The binder covered a largely helical face of a Streptomyces acyl carrier protein, where exposed hydrophobic side chains lay beside a run of acidic ones. It was an antibody Fv, numbered sequentially along each chain. All structures and changes in binding described here came from computation, not experiment.

Target sequence: MSHDLVKDLVVRTAADVLGVRPEDVAQAGDLTEFSTYTSFRALDIVESLEQHLGVEVDAPDLIPHNLRRIDALCRMFRPRAESGPAQMPKEPHGV

Starting design: VH: QVQLVQSGAEVKKPGSSVKVSCKASGYTFSSRVLHWVRQAPGQGLEWIGYILLLFGKIEYNQKFKDKATITADESTNTAYMELSSLRSEDTAVYYCARGSGRFSYWGQGTLVTVSS VL: DIQMTQSPSTLSASVGDRVTITCSASSSVNNVHWYQQKPGKAPKLLIYTTSNLASGVPARFSGSGSGTEFTLTISSLQPDDFATYYCHQYNENTWTFGQGTKVEVK

Predicted complex (target, then binder):
């Protein structure tokens, strides 16, 4: 099965910003489930992903739905990861 | 390209006030966090506070809550910081910076000198 | 409130030296960021989220650490690297900088 590098980056980045385990983030339907979630940290997740990918998200995409859901973050960043400069490992680490 | 351009240096007397501006360009001003940070001569960096218009938030370092007032004008993409009751220890370079948990973009700094 | 203490405060080094700067937090933090500042200039983001190089930062810079202890390493010091370095964290809506480490010519 193909490894989803964008989802892995989003999950790890959100977990790091929120100070929680990546496996808990991967299972969450909504990042507001975590007590450390704030509007500020939501923007920090976005900015961390932007830094990793060398891109900047358009302001209309910065809405509560896109900021708090892993699937929404993935949809927002997946096209940018595929079309931007190479910022992520392209190889899966499936040893 | 993100740019933060600050107002020019100020020389002020003790007891007066000053208003420093930070004009933002290259992004939607209301959608990102803008911070104020100061650096006294020969000293390190001190966080003052931030404004985030997207969520209607203004927050201050406790040390500065009675000293600094942060405002913004969306029509001109400009943030302001007013310092009141100036004292000699308020002499510093004041920076604006964009970013949430890290400051990726910085203004050039505004030197405020408070002298009797 | 978390305090960040850098060590050393001043470091004399020569071009080609390996330079290590430490940042100690008064209690556990998730990550730190590192900034480089040259005289008369605004700080510049160097390392974000402990170990990631900011855009355009040379590979001789690296960051590591966790919990209360974090390091910035310059593997082979270059003339452009003489500057003051700050570590930085945020926790619970407060942003805290270390007092800075000046790297100067030996």
């Amino acid at each position: 099965m193909s490894h989803d590098l964008v989802k892995d980056l989003v999950v790890r980045t959100a977990a790091d910003v929120l100070g929680v385990r990546p496996e808990d983030v991967a299972q969450a339907g909504d990042l507001t489930e975590f007590s450390t979630y704030t509007s500020f940290r939501a923007l920090d997740i976005v900015e961390s992903l932007e830094q990793h990918l060398g891109v900047e998200v358009d302001a209309p995409d910065l809405i509560p739905h896109n900021l708090r859901r892993i699937d929404a973050l993935c949809r927002m960043f997946r096209p940018r990861a595929e079309s931007g400069p190479a910022q992520m490992p392209k190889e899966p680490h499936g040893v | 390209q993100v740019q933060l351009v600050q107002s020019g240096a100020e020389v002020k007397k003790p007891g007066s006030s000053v208003k420093v501006s930070c004009k933002a360009s290259g992004y939607t001003f209301s959608s990102r966090v803008l911070h104020w940070v100061r650096q006294a001569p020969g000293q390190g960096l001190e966080w003052i506070g931030y404004i985030l218009l997207l969520f209607g938030k203004i927050e201050y370092n406790q040390k500065f809550k009675d000293k600094a007032t942060i405002t913004a004008d969306e029509s001109t993409n400009t943030a302001y910081m007013e310092l009141s009751s100036l004292r000699s220890e308020d002499t510093a370079v004041y920076y604006c910076a964009r970013g949430s948990g890290r400051f990726s973009y910085w203004g050039q700094g505004t030197l405020v000198t408070v002298s009797s | 409130d978390i305090q960040m203490t850098q060590s050393p405060s001043t470091l004399s080094a020569s071009v080609g030296d390996r330079v290590t700067i430490t940042c100690s937090a008064s209690s556990s933090v998730n990550n730190v960021h590192w900034y480089q500042q040259k005289p008369g200039k605004a700080p510049k983001l160097l390392i974000y989220t402990t170990s990631n190089l900011a855009s355009g930062v040379p590979a001789r810079f690296s960051g590591s650490g966790s919990g209360t202890e974090f390091t910035l390493t310059i593997s082979s010091l270059q003339p452009d690297d003489f500057a003051t370095y700050y570590c930085h964290q945020y926790n619970e809506n407060t942003w805290t900088f270390g007092q800075g480490t000046k790297v100067e010519v030996k």

The first variant changed heavy-chain Leu54, which grazed target Leu62, to Met, and light-chain Tyr48, which lay against target Gln51 and hydrogen-bonded to His52, to Pro. Predicted affinity was essentially unchanged, and the starting sequence remained the working design. Met54 reached target Leu43, while Pro48 kept only Gln51. The His52 contacts were either dispensable or compensated.

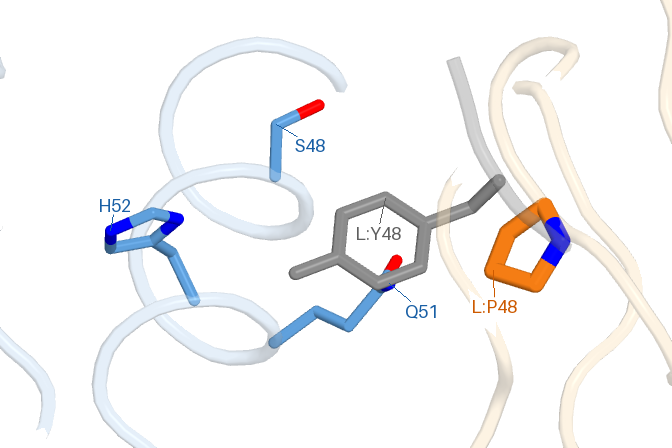
Light-chain Tyr48 to Pro near target Ser48, Gln51 and His52, with the old side chain gray, the new one orange and target residues blue. The close-ups each come from a single predicted structure, whose polar contacts are dashed; a bond that most other predictions lack is treated as absent in the text.

Heavy-chain Arg98, salt-bridged to target Glu56, was changed to His, together with light-chain Asn91, at the edge of target Arg41, to Tyr. Predicted affinity fell, and the pair was dropped. Neither new residue made steady contact, and heavy-chain Arg32 also lost Glu56. A shorter, mostly neutral histidine probably served this acidic patch poorly, although Tyr91 may have contributed.

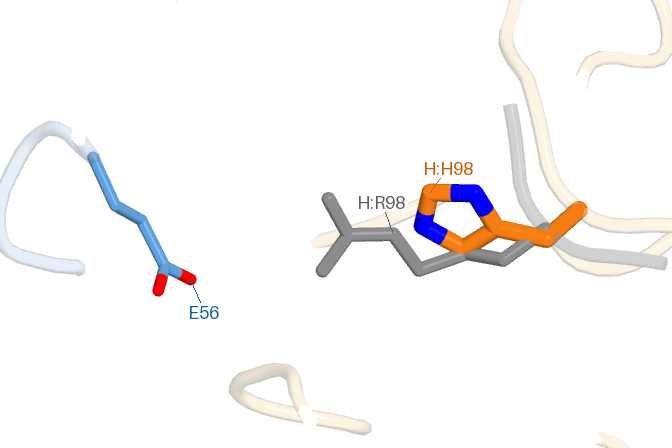
Heavy-chain Arg98 to His, with target Glu56.

Heavy-chain Arg102 to Leu replaced a residue that paired with target Asp44 and hydrogen-bonded to Ser48. Computed binding held level, and Arg102 was kept. Leucine still rested on Ser48, and new light-chain packing on target Asp16, Ser48 and Gln51 may have offset the missing salt bridge.

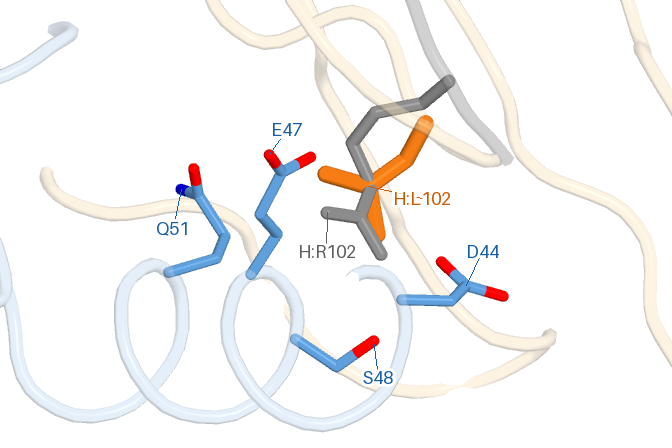
Heavy-chain Arg102 to Leu, with target Asp44, Glu47, Ser48 and Gln51.

Heavy-chain Arg32, which bridged target Glu47, Glu50 and Glu56 and bonded to the Val57 backbone, was changed to Gln. This was computed to be strongly unfavorable and was discarded. The complex could no longer be modelled reliably, suggesting that a positive charge among these carboxylates helped fix the binder's position.

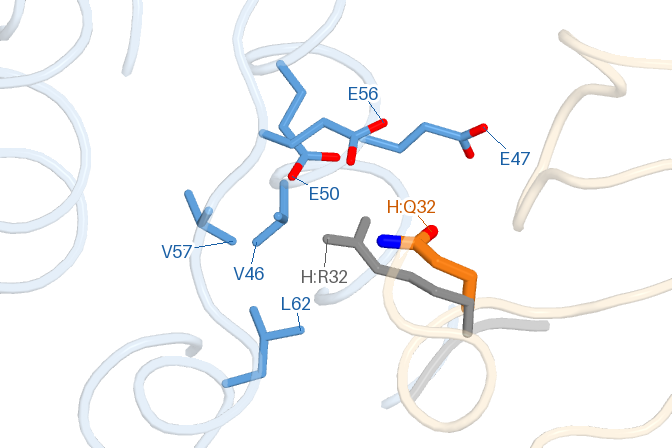
Heavy-chain Arg32 to Gln, with target Glu47, Glu50, Glu56 and Val57.

Heavy-chain Val33, in contact with target Phe40, was changed to Pro. Predicted affinity rose, making this the working design. The proline ring touched both Phe40 and target Leu43, and its compact shape may have suited that hydrophobic surface better than branched valine.

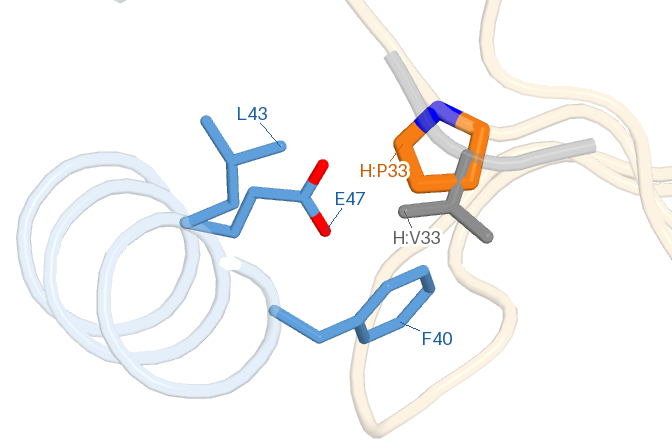
Heavy-chain Val33 to Pro, with target Phe40, Leu43 and Glu47.

The next variant combined heavy-chain Gly99 to Val with heavy-chain Ser104 to Tyr. The glycine had brushed target Phe40 and Glu47, and the serine had hydrogen-bonded to target Gln51. The pair was predicted to diminish binding sharply and was rejected. The binder shifted, neither new side chain found a steady partner, and heavy-chain Ser100 lost its packing on target Phe40 and Asp44. Added bulk at either position could have displaced this loop, CDR-H3.

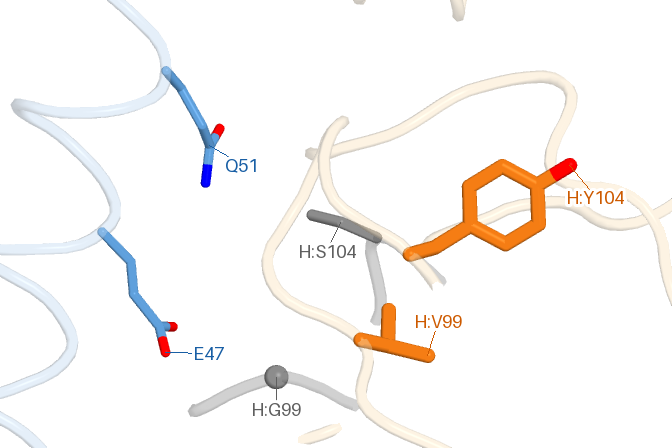
Heavy-chain Gly99 to Val and Ser104 to Tyr, with target Glu47 and Gln51.

Heavy-chain Arg98 to Ala, at the partner of target Glu56, was paired with light-chain Ser55 to Asp, on the fringe of target Gln51. The combination was computed to be unfavorable and was set aside. Neither replacement engaged the target. As with histidine, losing the charge at position 98 was a plausible cause, though an aspartate facing an acidic target could also have cost something.

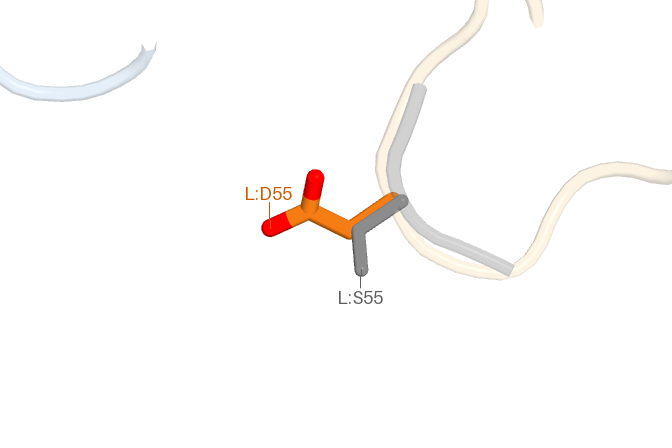
Light-chain Ser55 to Asp, with the old binder laid onto the new pose and no target residue close enough to draw.

Heavy-chain Thr28, resting on target Ala59, was changed to Val. Predicted affinity barely moved, so threonine stayed. The similarly shaped valine preserved that packing, suggesting that the hydroxyl mattered little.

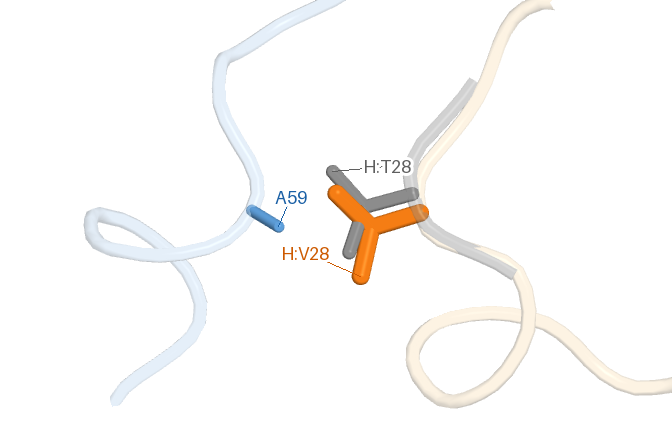
Heavy-chain Thr28 to Val, with target Ala59.

Heavy-chain Pro33, against target Phe40 and Leu43, was then changed to Ser. The substitution was computed to be neutral, and proline was retained. Serine touched only Phe40, so the Leu43 contact did not readily explain proline's earlier advantage. Avoiding valine's branched shape may have mattered more.

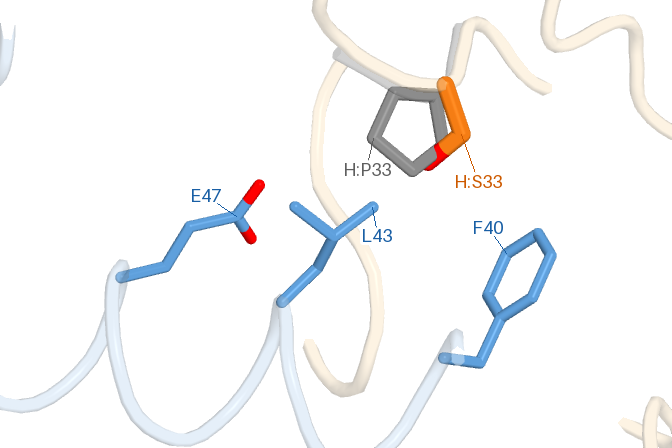
Heavy-chain Pro33 to Ser, with target Phe40, Leu43 and Glu47.

Heavy-chain Phe55, which lay on target Ser39 and Leu43, was changed to Trp, and heavy-chain Gly101, whose backbone bonded to target Asp44, to Thr. Together they were predicted to boost binding, and both entered the working design. Trp55 spread over target Ser39, Phe40 and Pro64 and bonded to the Leu62 backbone. Thr101 nestled against target Phe40, Arg41 and Asp44, hydrogen-bonding to the last. Each offered extra surface and a side-chain hydrogen-bond donor, so either could have produced the gain.

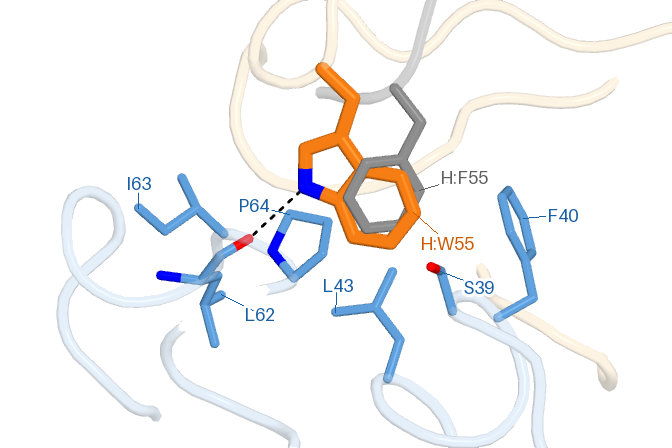
Heavy-chain Phe55 to Trp, with target Ser39, Phe40, Leu43, Leu62 and Pro64.

Light-chain Asn30 to Val was combined with light-chain Tyr48 to Leu. Asn30 had touched target Arg41 and bonded to the Val17 backbone, while Tyr48 lay against target Gln51. Predicted affinity rose, and both were carried forward. Val30 packed on target Thr36 and Arg41, whereas Leu48 only skimmed target Ser48. Heavy-chain Arg98 gained a salt bridge to target Glu47, and CDR-H3 added hydrogen bonds to Phe40 and Asp44. The benefit may have come from nonpolar packing or from this resettling.

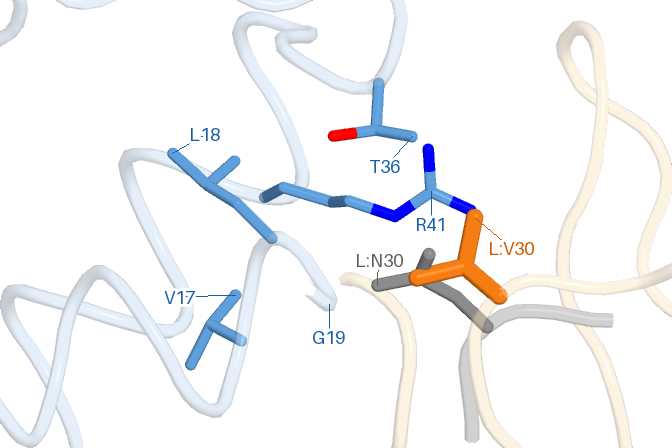
Light-chain Asn30 to Val, with target Val17, Thr36 and Arg41.

Light-chain Thr49 and Asn52, both hydrogen-bonded to target Asp16, were changed to Asn and Lys, respectively. Computed binding was much the same, and neither was adopted. Asn49 lay on target Asp16 and Val17, and Lys52 formed a salt bridge with Asp16. That bridge may merely have made up for the lost hydrogen bonds.

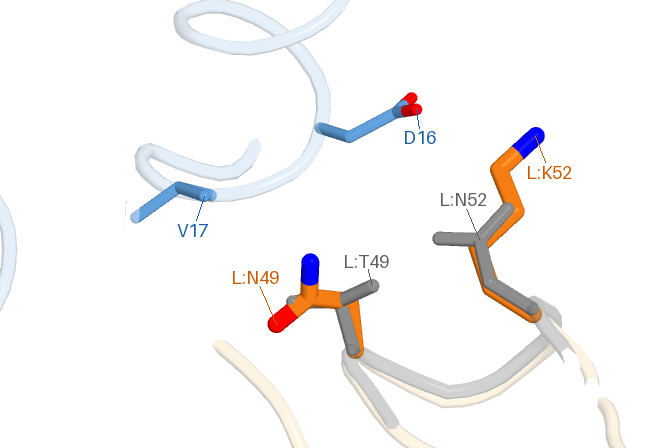
Light-chain Thr49 to Asn and Asn52 to Lys, with target Asp16 and Val17.

Light-chain Tyr90, which packed on target Phe40 and Arg41 and hydrogen-bonded to Thr38, was changed to Asp. No clear change in affinity was predicted, and tyrosine remained. Asp90 paired with Arg41 while light-chain Glu92 took over Thr38 and Phe40, apparently an even exchange.

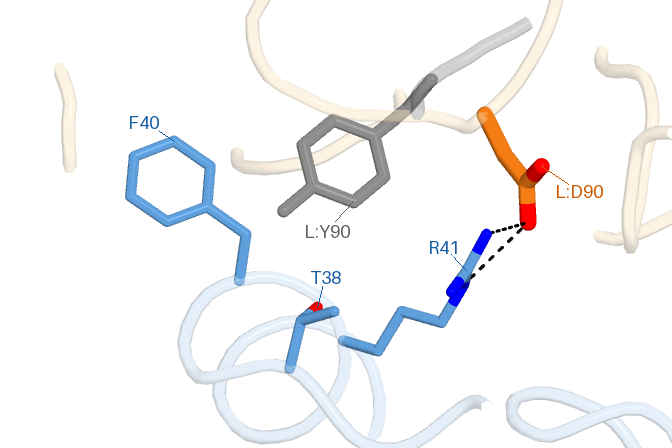
Light-chain Tyr90 to Asp, with target Thr38, Phe40 and Arg41.

Heavy-chain His35, by then without steady target contact, was changed to Ile, and light-chain Asn31, bonded to the backbone of target Asp16 and Val17, to Tyr. The pair was computed to be neutral and was not kept. Ile35 remained unengaged. Tyr31 held Val17 and bonded to target Arg41, perhaps balancing the lost Asp16 bond.

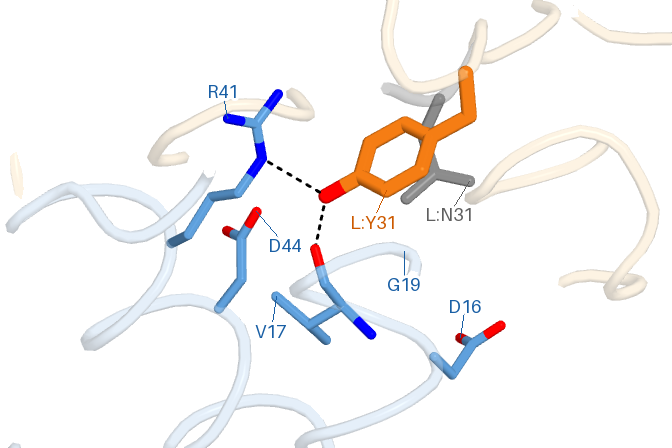
Light-chain Asn31 to Tyr, with target Asp16, Val17 and Arg41.

Heavy-chain Tyr105, in glancing contact with target Glu47 and Gln51, was changed to Phe. Predicted affinity stayed level, leaving the working design intact. Phe105 still brushed Glu47, and the hydroxyl seemed to have contributed little.

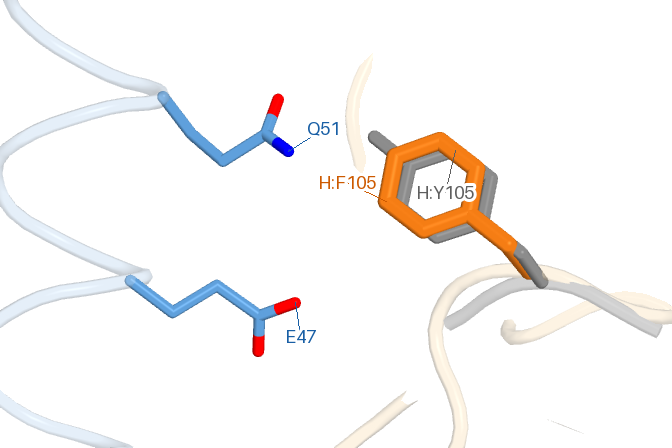
Heavy-chain Tyr105 to Phe, with target Glu47 and Gln51.

Heavy-chain Trp55 to Phe was combined with heavy-chain Arg102 to Lys. The tryptophan had covered target Ser39, Leu43 and Leu67 and bonded to the Leu62 backbone, while the arginine engaged target Asp44, Glu47 and Ser48. Predicted affinity fell, and both were rejected. Phe55 made no steady contact, whereas Lys102 kept Asp44 and Ser48 but lost Glu47. Because leucine had been tolerated at position 102 in an earlier design, losing the indole was the likelier cause, though the effects were not separated.

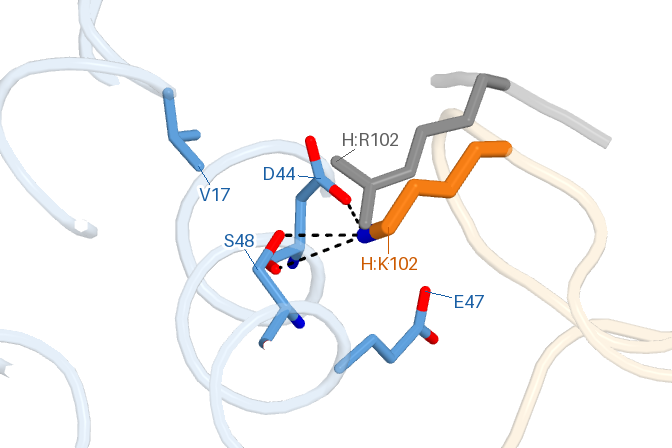
Heavy-chain Arg102 to Lys, with target Asp44, Glu47 and Ser48.

The best design overall carried heavy-chain Val33 to Pro, Phe55 to Trp and Gly101 to Thr, with light-chain Asn30 to Val and Tyr48 to Leu. Its predicted affinity was far above that of the start, and its interface was modelled with confidence.

Final design: VH: QVQLVQSGAEVKKPGSSVKVSCKASGYTFSSRPLHWVRQAPGQGLEWIGYILLLWGKIEYNQKFKDKATITADESTNTAYMELSSLRSEDTAVYYCARGSTRFSYWGQGTLVTVSS VL: DIQMTQSPSTLSASVGDRVTITCSASSSVVNVHWYQQKPGKAPKLLILTTSNLASGVPARFSGSGSGTEFTLTISSLQPDDFATYYCHQYNENTWTFGQGTKVEVK

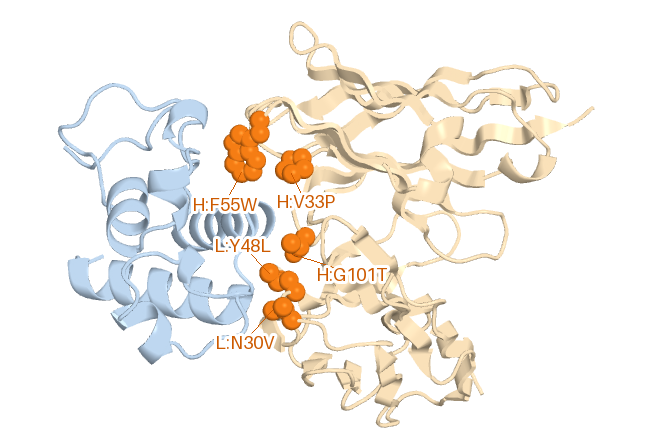
The final complex, with the target pale blue, the binder pale orange and side chains that differ from the start as orange spheres.

The predictions favored a binder that surrounded target Phe40 and Leu43 with close packing while supplying positive charge to the adjacent glutamates. In the heavy chain, this meant compact Pro or Ser at 33, Trp at 55 reaching toward target Leu62, and Thr at 101 against target Asp44, the last two supported as a pair. Heavy-chain Arg32 and Arg98 ended up facing target Glu50 and Glu47, respectively. In the light chain, Val30 against target Thr36 and Arg41 was favored together with Leu48, while several polar arrangements around target Asp16 and Arg41 served about equally. The changes to avoid, by these predictions, were removing the charge of heavy-chain Arg32, probably also that of Arg98, enlarging heavy-chain Gly99 and Ser104 together, and replacing heavy-chain Trp55 and Arg102 together with Phe and Lys.